# Designing an antibody Fv against a DDE-type integrase/transposase/recombinase

The target is a DDE-type integrase/transposase/recombinase from Actinomycetes, possibly a single domain of it: MHDDPMQREFVTPAPNELWFSDITEHWTGEGKLYLCAVKDVFSNRIVDYSIDAQMTSSLAVSALNNAVLRRRDVAGCALHTDRGSPFRSRELQRALTGHRMTGSIGRDGA

The starting Fv, with residues numbered sequentially along each chain: VH: QVQLVQSGAEVVKPGASVKVSCKASGYDFLGHAIHWVRQAPGQGLEWIGSIIIPIDDTNYAQKFQGRATLTVDTSISTAYMELSRLRSDDTAVYYCTRVDYSKGRVMDVWGKGTTVTVSS VL: DIVMTQTPLSLSVTPGQPASISCKSSQSLLDSNGYSALSWYLQKPGQSPQSLIYKESNRFSGVPDRFSGSGSGTDFTLKISRVEAEDVGVYYCGQSFGLLSTFGSGTKVEIK

Modelled complex:
């Protein structure tokens, strides 16, 4: 028996219906970097990403906005994220609303 | 010092495949991307594709989709580009390059190139 | 794919005189922070390309200040205020907007 909340299968019939976003950290010779990626569940392909030295709301908003610029027709798309603080920001919620998207946050003891 | 060291020149027959290596040193290989660019004799730069190592994502120019394969061996900090079903117009110098995320995804470090000659 | 149109295809310049190279993209290269993912590269004879300019107007360390970049989201210019013999080569603009990259066709700069 395996307790893995990410084993849930997300399947969509078309692109730009459900996107996943996650932040990874990477060490470089110049210090730590954070990469926020947006993935389309339909194709399992990265739509776009952002990178910054700081893990702030702007990292997540930039990744979202880059992905929207890439895909354009995103009204009704949901963005699924973990509970990390960049994903809980007012700025991200405002950006989602401005693109006619909605947010979805992974389960945690909230 | 950041370096990208590429494998040596290749002469191959039409219909064959070639695999070019690119060994990185002097930086955190796992935290970057490698792009591949080629240049046919007397012509400009042509982007082949990328591998974004930290998220294990590959992207290809449409022209190379289905023929090019980009991989990495992280244990030896080495990227590979394989091009299949070669034809004479694949004769070119093949470059690997590192992309700097913080500088607008610029190709900031270039290998010296690997000459691939497709000859019957 | 984003098409990069680069003009002129070649320049022949008297030493000490300015040069200007134009690059136009088929769509805006502005990211969500207002920066253009547009870079300039120089390939000197017999060498690999080297990076000159990133994010439209930022010079790499070691690049002389006679090189400057400017632009407006789709229209970009590289200027060399006083061309020197060491500036000979082929100049490329390149875009890295999104996950795919493309290059202009190149501008060959020669000394008269």
């Amino acid at each position: 028996m395996h307790d893995d909340p990410m084993q849930r299968e997300f399947v969509t019939p078309a692109p730009n219906e459900l996107w996943f976003s996650d932040i990874t950290e990477h060490w470089t010779g110049e210090g730590k970097l954070y990469l926020c990626a947006v993935k389309d569940v339909f194709s399992n392909r990265i739509v776009d990403y952002s990178i910054d030295a700081q893990m702030t709301s702007s990292l997540a908003v930039s990744a979202l906005n880059n992905a929207v610029l890439r895909r354009r027709d995103v009204a009704g798309c949901a963005l699924h994220t973990d509970r990390g603080s960049p994903f809980r920001s007012r700025e991200l919620q405002r950006a989602l609303t401005g693109h006619r998207m909605t947010g979805s946050i992974g389960r945690d003891g909230a | 010092q950041v370096q990208l060291v590429q494998s040596g020149a290749e002469v191959v027959k039409p219909g064959a495949s070639v695999k070019v290596s690119c060994k990185a040193s002097g930086y955190d290989f796992l935290g970057h991307a490698i792009h591949w660019v080629r240049q046919a004799p007397g012509q400009g730069l042509e982007w082949i594709g990328s591998i974004i190592i930290p998220i294990d994502d590959t992207n290809y120019a449409q022209k190379f989709q289905g023929r090019a394969t980009l991989t990495v061996d992280t244990s030896i900090s080495t990227a590979y580009m394989e091009l299949s079903r070669l034809r004479s117009d694949d004769t070119a110098v093949y470059y690997c390059t590192r992309v700097d995320y913080s500088k607008g995804r610029v190709m900031d470090v270039w290998g010296k190139g690997t000459t691939v000659t497709v000859s019957s | 794919d984003i098409v990069m149109t680069q003009t002129p295809l070649s320049l022949s310049v008297t030493p000490g005189q300015p040069a200007s190279i134009s690059c136009k993209s088929s769509q805006s290269l502005l990211d969500s922070n207002g920066y253009s993912a547009l870079s300039w590269y120089l390939q000197k004879p017999g060498q690999s390309p080297q990076s000159l300019i990133y994010k439209e107007s930022n010079r790499f360390s070691g690049v002389p200040d006679r090189f400057s970049g400017s632009g407006s989201g789709t229209d970009f210019t590289l200027k060399i205020s006083r061309v020197e013999a060491e500036d000979v080569g082929v100049y490329y603009c390149g875009q890295s907007f999104g996950l795919l990259s493309t290059f202009g066709s190149g501008t060959k700069v020669e000394i008269k």

Every structure and binding outcome described here comes from computational prediction rather than measurement.

## The CDR-H1 and CDR-L1 loops

The first design makes the substitution heavy-chain Asp28→Phe in CDR-H1, where the aspartate only grazes target Trp27 and Thr28. There is reason to expect weaker binding than in the starting Fv, which remains the current lead. The model cannot place this variant reliably, but a large hydrophobic ring may be poorly suited to such a peripheral position.

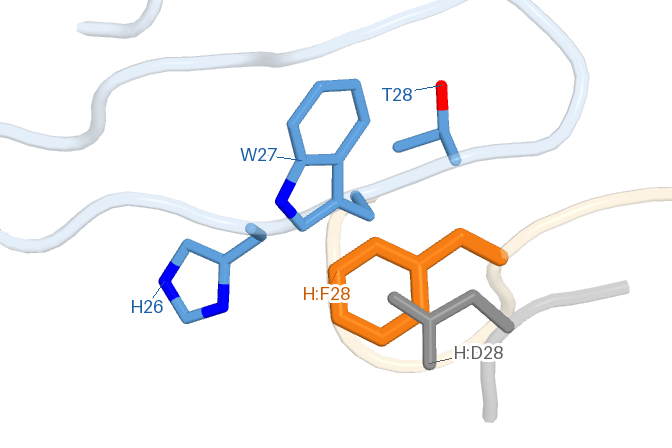
Heavy-chain Asp28→Phe near target His26, Trp27 and Thr28, with the old side chain gray, the new one orange and target residues blue. Dashes in these pictures mark polar contacts in a single prediction; only those that persist from model to model count as bonds in the text.

Light-chain Asn33→Tyr replaces a CDR-L1 residue that hydrogen-bonds to target Ser62. This design is predicted to bind more loosely than the current lead and is set aside. No dependable binding geometry emerges; the bulkier tyrosine may be unable to reproduce the short amide's bond.

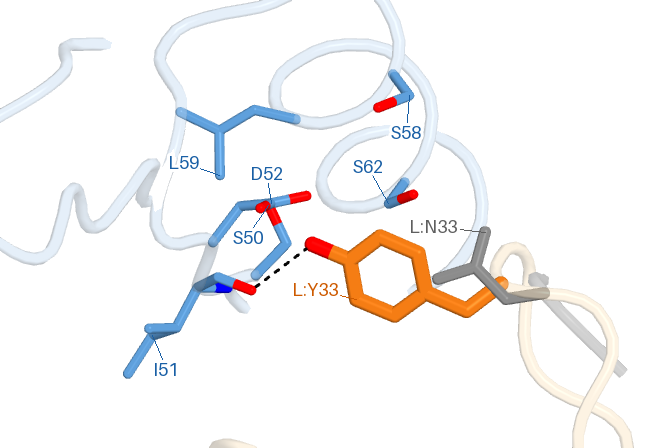
Light-chain Asn33→Tyr, with target residues including Ile51, Leu59 and Ser62.

Next door, light-chain Ser32→Tyr changes a residue resting against Asn65 on a target helix. With this substitution, the current lead is predicted to be outperformed, so Tyr32 is carried forward. The tyrosine keeps the Asn65 contact and also reaches target Leu69, probably covering hydrophobic surface that serine is too short to bury.

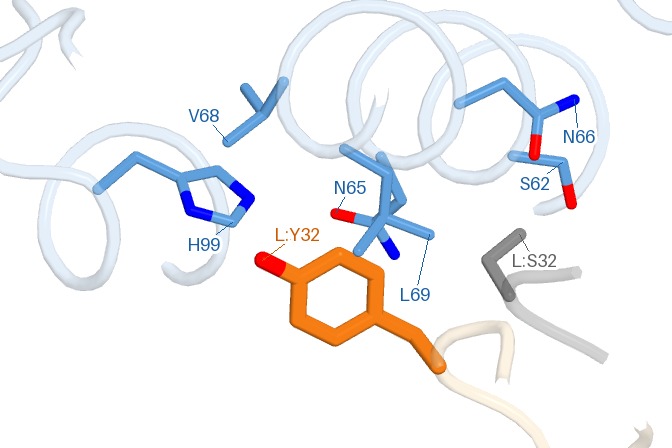
Light-chain Ser32→Tyr beside target Asn65, Val68, Leu69 and His99.

Heavy-chain Asp28→Gln revisits the CDR-H1 aspartate, which in the current lead lies against target Thr28. Binding is expected to be neither stronger nor weaker, and Asp28 stays. Glutamine contacts target Thr28 and Glu30. Taken with the phenylalanine result, this suggests that the position prefers a polar residue but need not be charged.

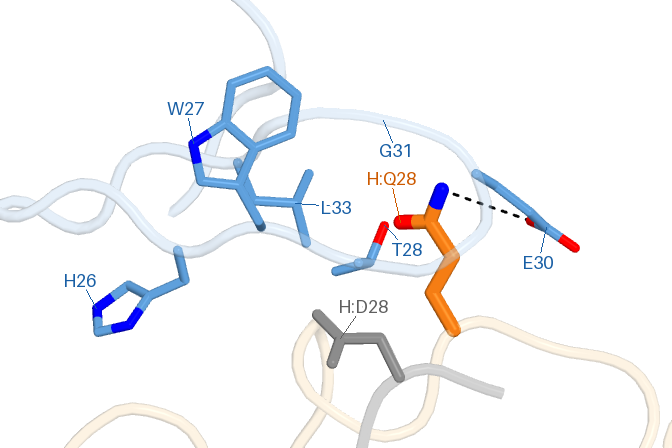
Heavy-chain Asp28→Gln near target Trp27, Thr28 and Glu30.

## Around target Arg45 and Asp48

Heavy-chain Asp57→Met alters a CDR-H2 residue that forms a salt bridge with target Arg45 and touches target Ile46. Binding is predicted to be far looser, and the substitution is dropped. The resulting complex is too uncertain to inspect. Methionine could offer hydrophobic contact to Ile46, but it cannot pair with the arginine's charge, which is the likely cost.

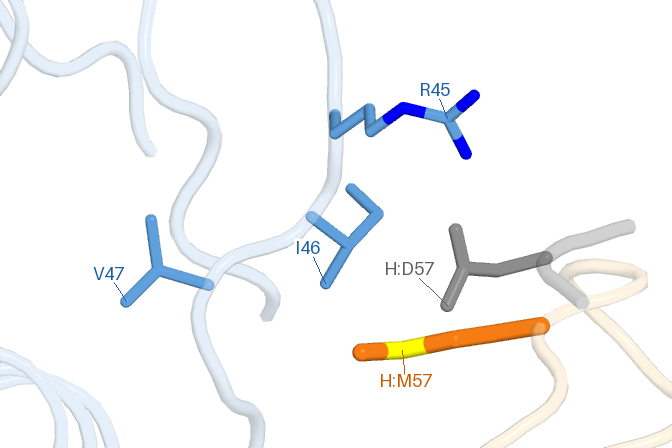
Heavy-chain Asp57→Met beside target Arg45, Ile46 and Val47.

Heavy-chain Arg105→Asp reverses a charge in CDR-H3. The arginine forms a salt bridge with target Asp48, hydrogen-bonds to the backbone of target Tyr49 and lies against that residue. The current lead is predicted to remain much the better binder. Although the variant has no trustworthy placement, aspartate would plausibly forfeit these interactions and repel Asp48.

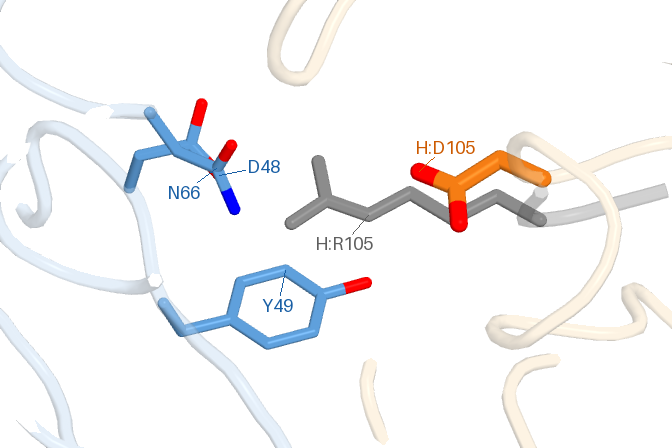
Heavy-chain Arg105→Asp, with target Asp48, Tyr49 and Asn66.

## CDR-L3 and the heavy-chain loops

Light-chain Leu100→Ile exchanges isomers in CDR-L3, where the leucine just brushes target Arg70. We can expect essentially unchanged binding, so Leu100 is retained. Isoleucine makes the same glancing contact, and the different branching probably matters little with so little surface involved.

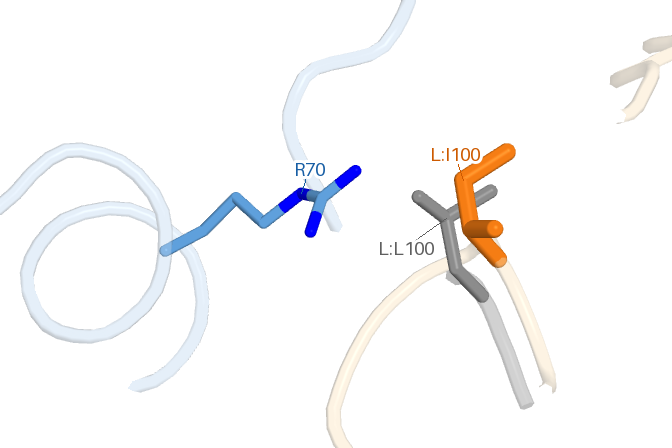
Light-chain Leu100→Ile near target Arg70.

Heavy-chain Ile55→Gly removes a CDR-H2 side chain nestled against Leu35, Ala37 and Ile46 on the target's strands. Predicted binding is far looser, leaving the current lead in place. The model finds no convincing arrangement for this complex. Glycine presumably leaves the hydrophobic patch unfilled and may also make the loop more flexible.

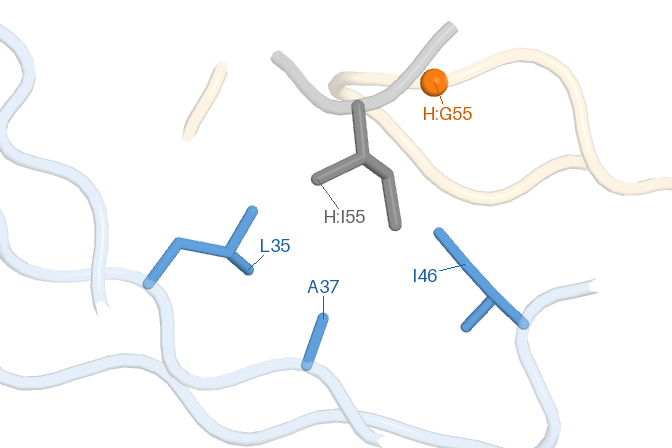
Heavy-chain Ile55→Gly, with target Leu35, Ala37 and Ile46.

Heavy-chain Gly31→Asn adds a side chain in CDR-H1, where the glycine makes only faint contact with target His26. The current lead is predicted to be the better binder, and Gly31 stays. The variant's position on the target is uncertain, so contacts cannot explain the result. Crowding or a change in loop shape is possible.

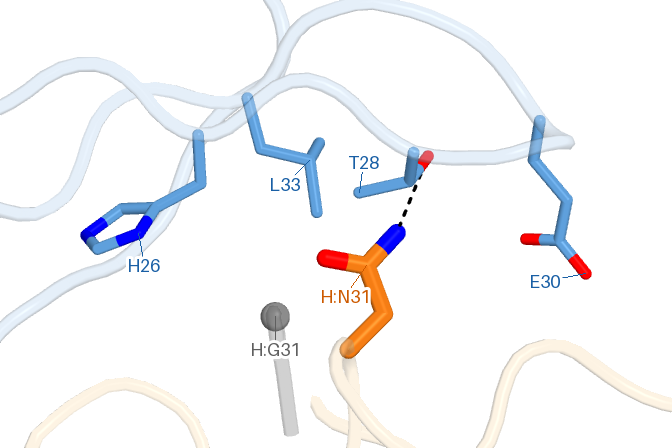
Heavy-chain Gly31→Asn near target His26, Thr28, Glu30 and Leu33.

Heavy-chain Thr58→Glu changes a CDR-H2 residue linked to target Arg45 by a backbone hydrogen bond. There is reason to expect about the same binding, and the substitution is not adopted. Glutamate only skims Arg45, with neither that bond nor a salt bridge. An opposite charge nearby seems to offer little unless the geometry lets the charges pair.

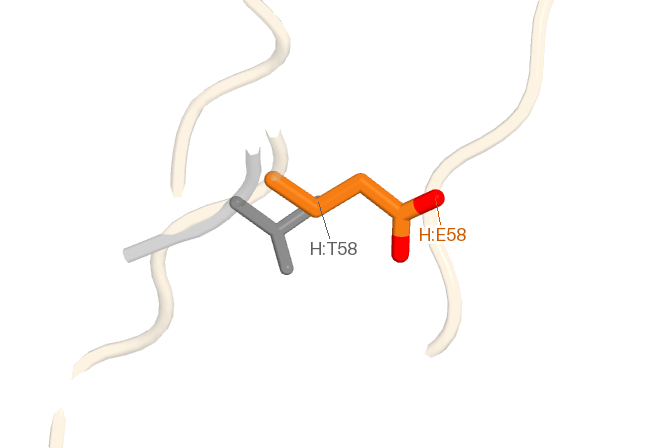
Heavy-chain Thr58→Glu, with no target residue close enough to be drawn.

Heavy-chain Ile52→Thr puts a smaller, polar residue in CDR-H2, where isoleucine leans on target Tyr49. Predicted binding is indistinguishable from that of the current lead, which keeps Ile52. Threonine preserves the Tyr49 contact and adds a hydrogen bond to it. Elsewhere, heavy-chain Asp28 gains a hydrogen bond to target Thr28 but approaches the like-charged target Glu30. The new bonds may simply offset that repulsion and the reduced hydrophobic bulk.

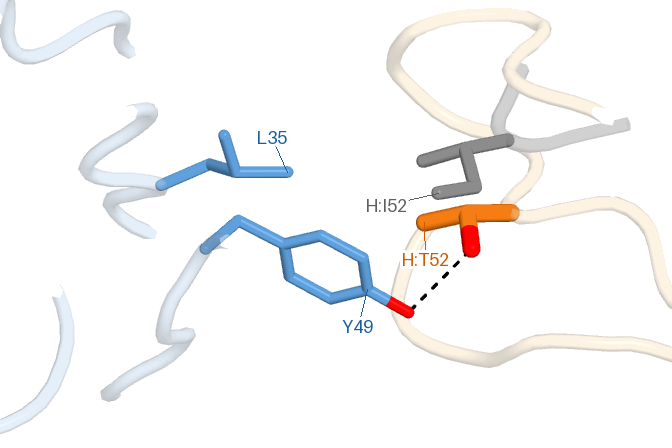
Heavy-chain Ile52→Thr beside target Leu35 and Tyr49.

Heavy-chain Pro54→Ile replaces a CDR-H2 proline that sits against target His26 and Leu35. This design is predicted to outperform the current lead by a wide margin and takes its place, carrying both heavy-chain Ile54 and light-chain Tyr32. Isoleucine touches the same target residues, while heavy-chain Asp28 gains a hydrogen bond to His26 and heavy-chain Leu30 settles against it. Isoleucine may fit this surface better, or releasing proline's backbone constraint may let the neighboring loops seat more closely.

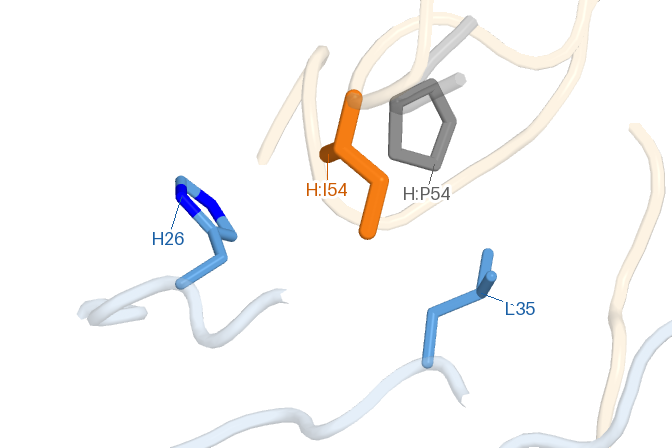
Heavy-chain Pro54→Ile beside target His26 and Leu35.

## Hydrophobic surfaces on the target's helices and strands

Light-chain Tyr32→Gln replaces the ring that now lies across target Asn65, Leu69 and His99. Binding is expected to be much weaker, so Tyr32 stays. Glutamine contacts target Ser62 and Asn65 and hydrogen-bonds to Asn65 and Asn66, but no longer reaches Leu69 or His99. Hydrogen bonds from heavy-chain Asp28 to target His26 and from heavy-chain Arg105 to target Tyr49 also disappear. The new polar bonds apparently cannot replace the ring's broad contact.

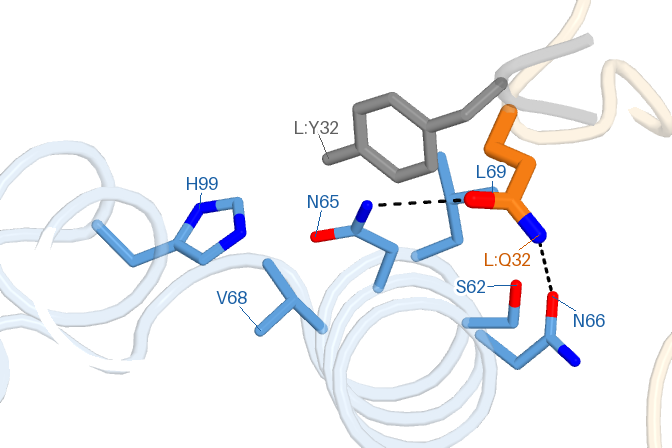
Light-chain Tyr32→Gln, with target Ser62, Asn65, Asn66, Leu69 and His99.

Light-chain Tyr32→Leu puts an aliphatic side chain in place of the same ring, over target Asn65, Leu69 and His99. The prediction is for far looser binding, and the current lead stands. No reliable complex is obtained. Since serine, glutamine and leucine all fall short of tyrosine, its reach and flat shape probably matter more than hydrophobicity alone.

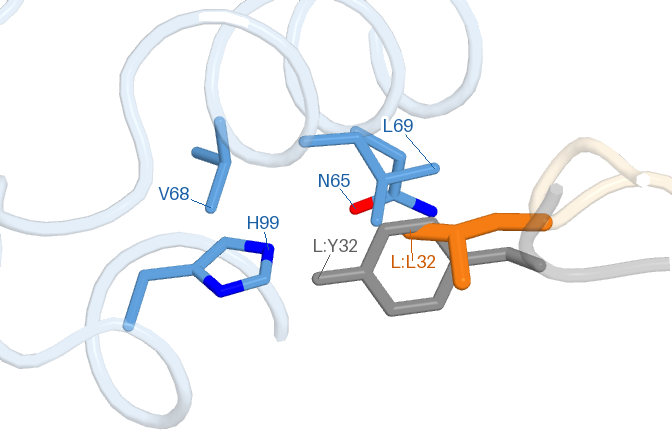
Light-chain Tyr32→Leu near target Asn65, Val68, Leu69 and His99.

Heavy-chain Ile55→Tyr enlarges the residue that, in the current lead, fits against target Thr24, Leu35 and Ile46. The current lead is predicted to remain by far the better binder. Tyrosine contacts target Leu35, Ala37 and Ile46 and hydrogen-bonds to target Asp22, so the contacts alone do not explain the drop. With glycine also disfavored, the patch seems to need a hydrophobic side chain of intermediate size.

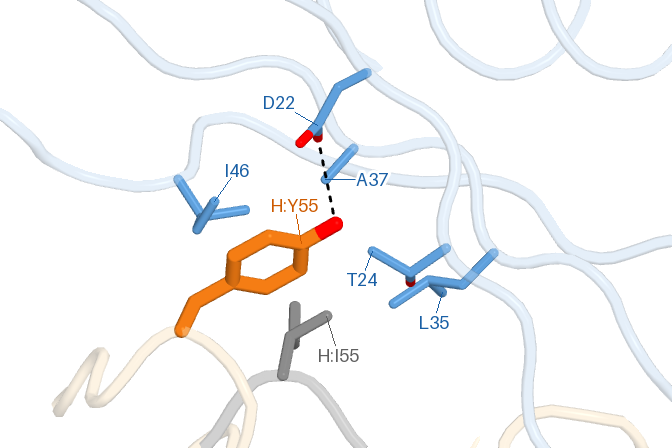
Heavy-chain Ile55→Tyr, with target Asp22, Thr24, Leu35, Ala37 and Ile46.

## What this target wants from a binder

The best design overall combines light-chain Ser32→Tyr with heavy-chain Pro54→Ile. It is predicted to bind far better than the starting Fv, with moderate confidence in the modelled interface.

Its sequence is: VH: QVQLVQSGAEVVKPGASVKVSCKASGYDFLGHAIHWVRQAPGQGLEWIGSIIIIIDDTNYAQKFQGRATLTVDTSISTAYMELSRLRSDDTAVYYCTRVDYSKGRVMDVWGKGTTVTVSS VL: DIVMTQTPLSLSVTPGQPASISCKSSQSLLDYNGYSALSWYLQKPGQSPQSLIYKESNRFSGVPDRFSGSGSGTDFTLKISRVEAEDVGVYYCGQSFGLLSTFGSGTKVEIK

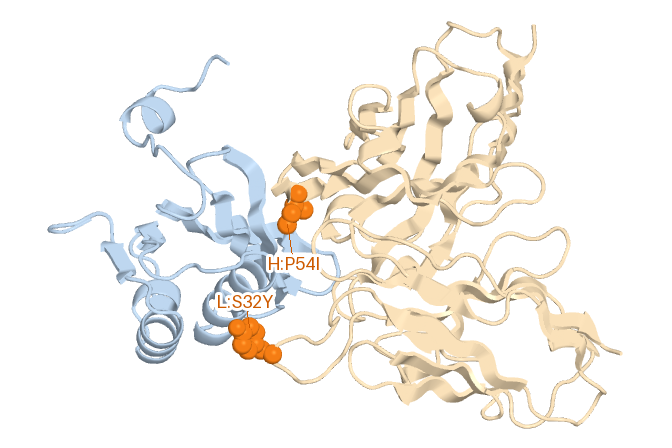
The whole final complex, with the target pale blue, the binder pale orange and side chains that differ from the start as orange spheres.

On the target's strands, the predictions favor branched hydrophobic residues at heavy-chain positions 54 and 55, covering target His26, Leu35 and Ile46. They also favor complementary charges, with heavy-chain Asp57 facing target Arg45 and heavy-chain Arg105 facing target Asp48. On the helices, they favor tyrosine at light-chain position 32, spanning target Asn65, Leu69 and His99.

Heavy-chain Asn59 and Tyr101 and light-chain Phe97 and Leu99 also contact the target, but their preferences are untested. Heavy-chain positions 28, 52 and 58 and light-chain position 100 each tolerate an alternative without predicted gain.

The predictions argue against breaking either salt bridge, making heavy-chain Ile55 much smaller or larger, and trading the light-chain Tyr32 ring for glutamine or leucine. They also disfavor phenylalanine at heavy-chain position 28, asparagine at heavy-chain position 31 and tyrosine at light-chain position 33. Overall, they favor close hydrophobic fit and paired charges over extra hydrogen bonds gained at the expense of shape.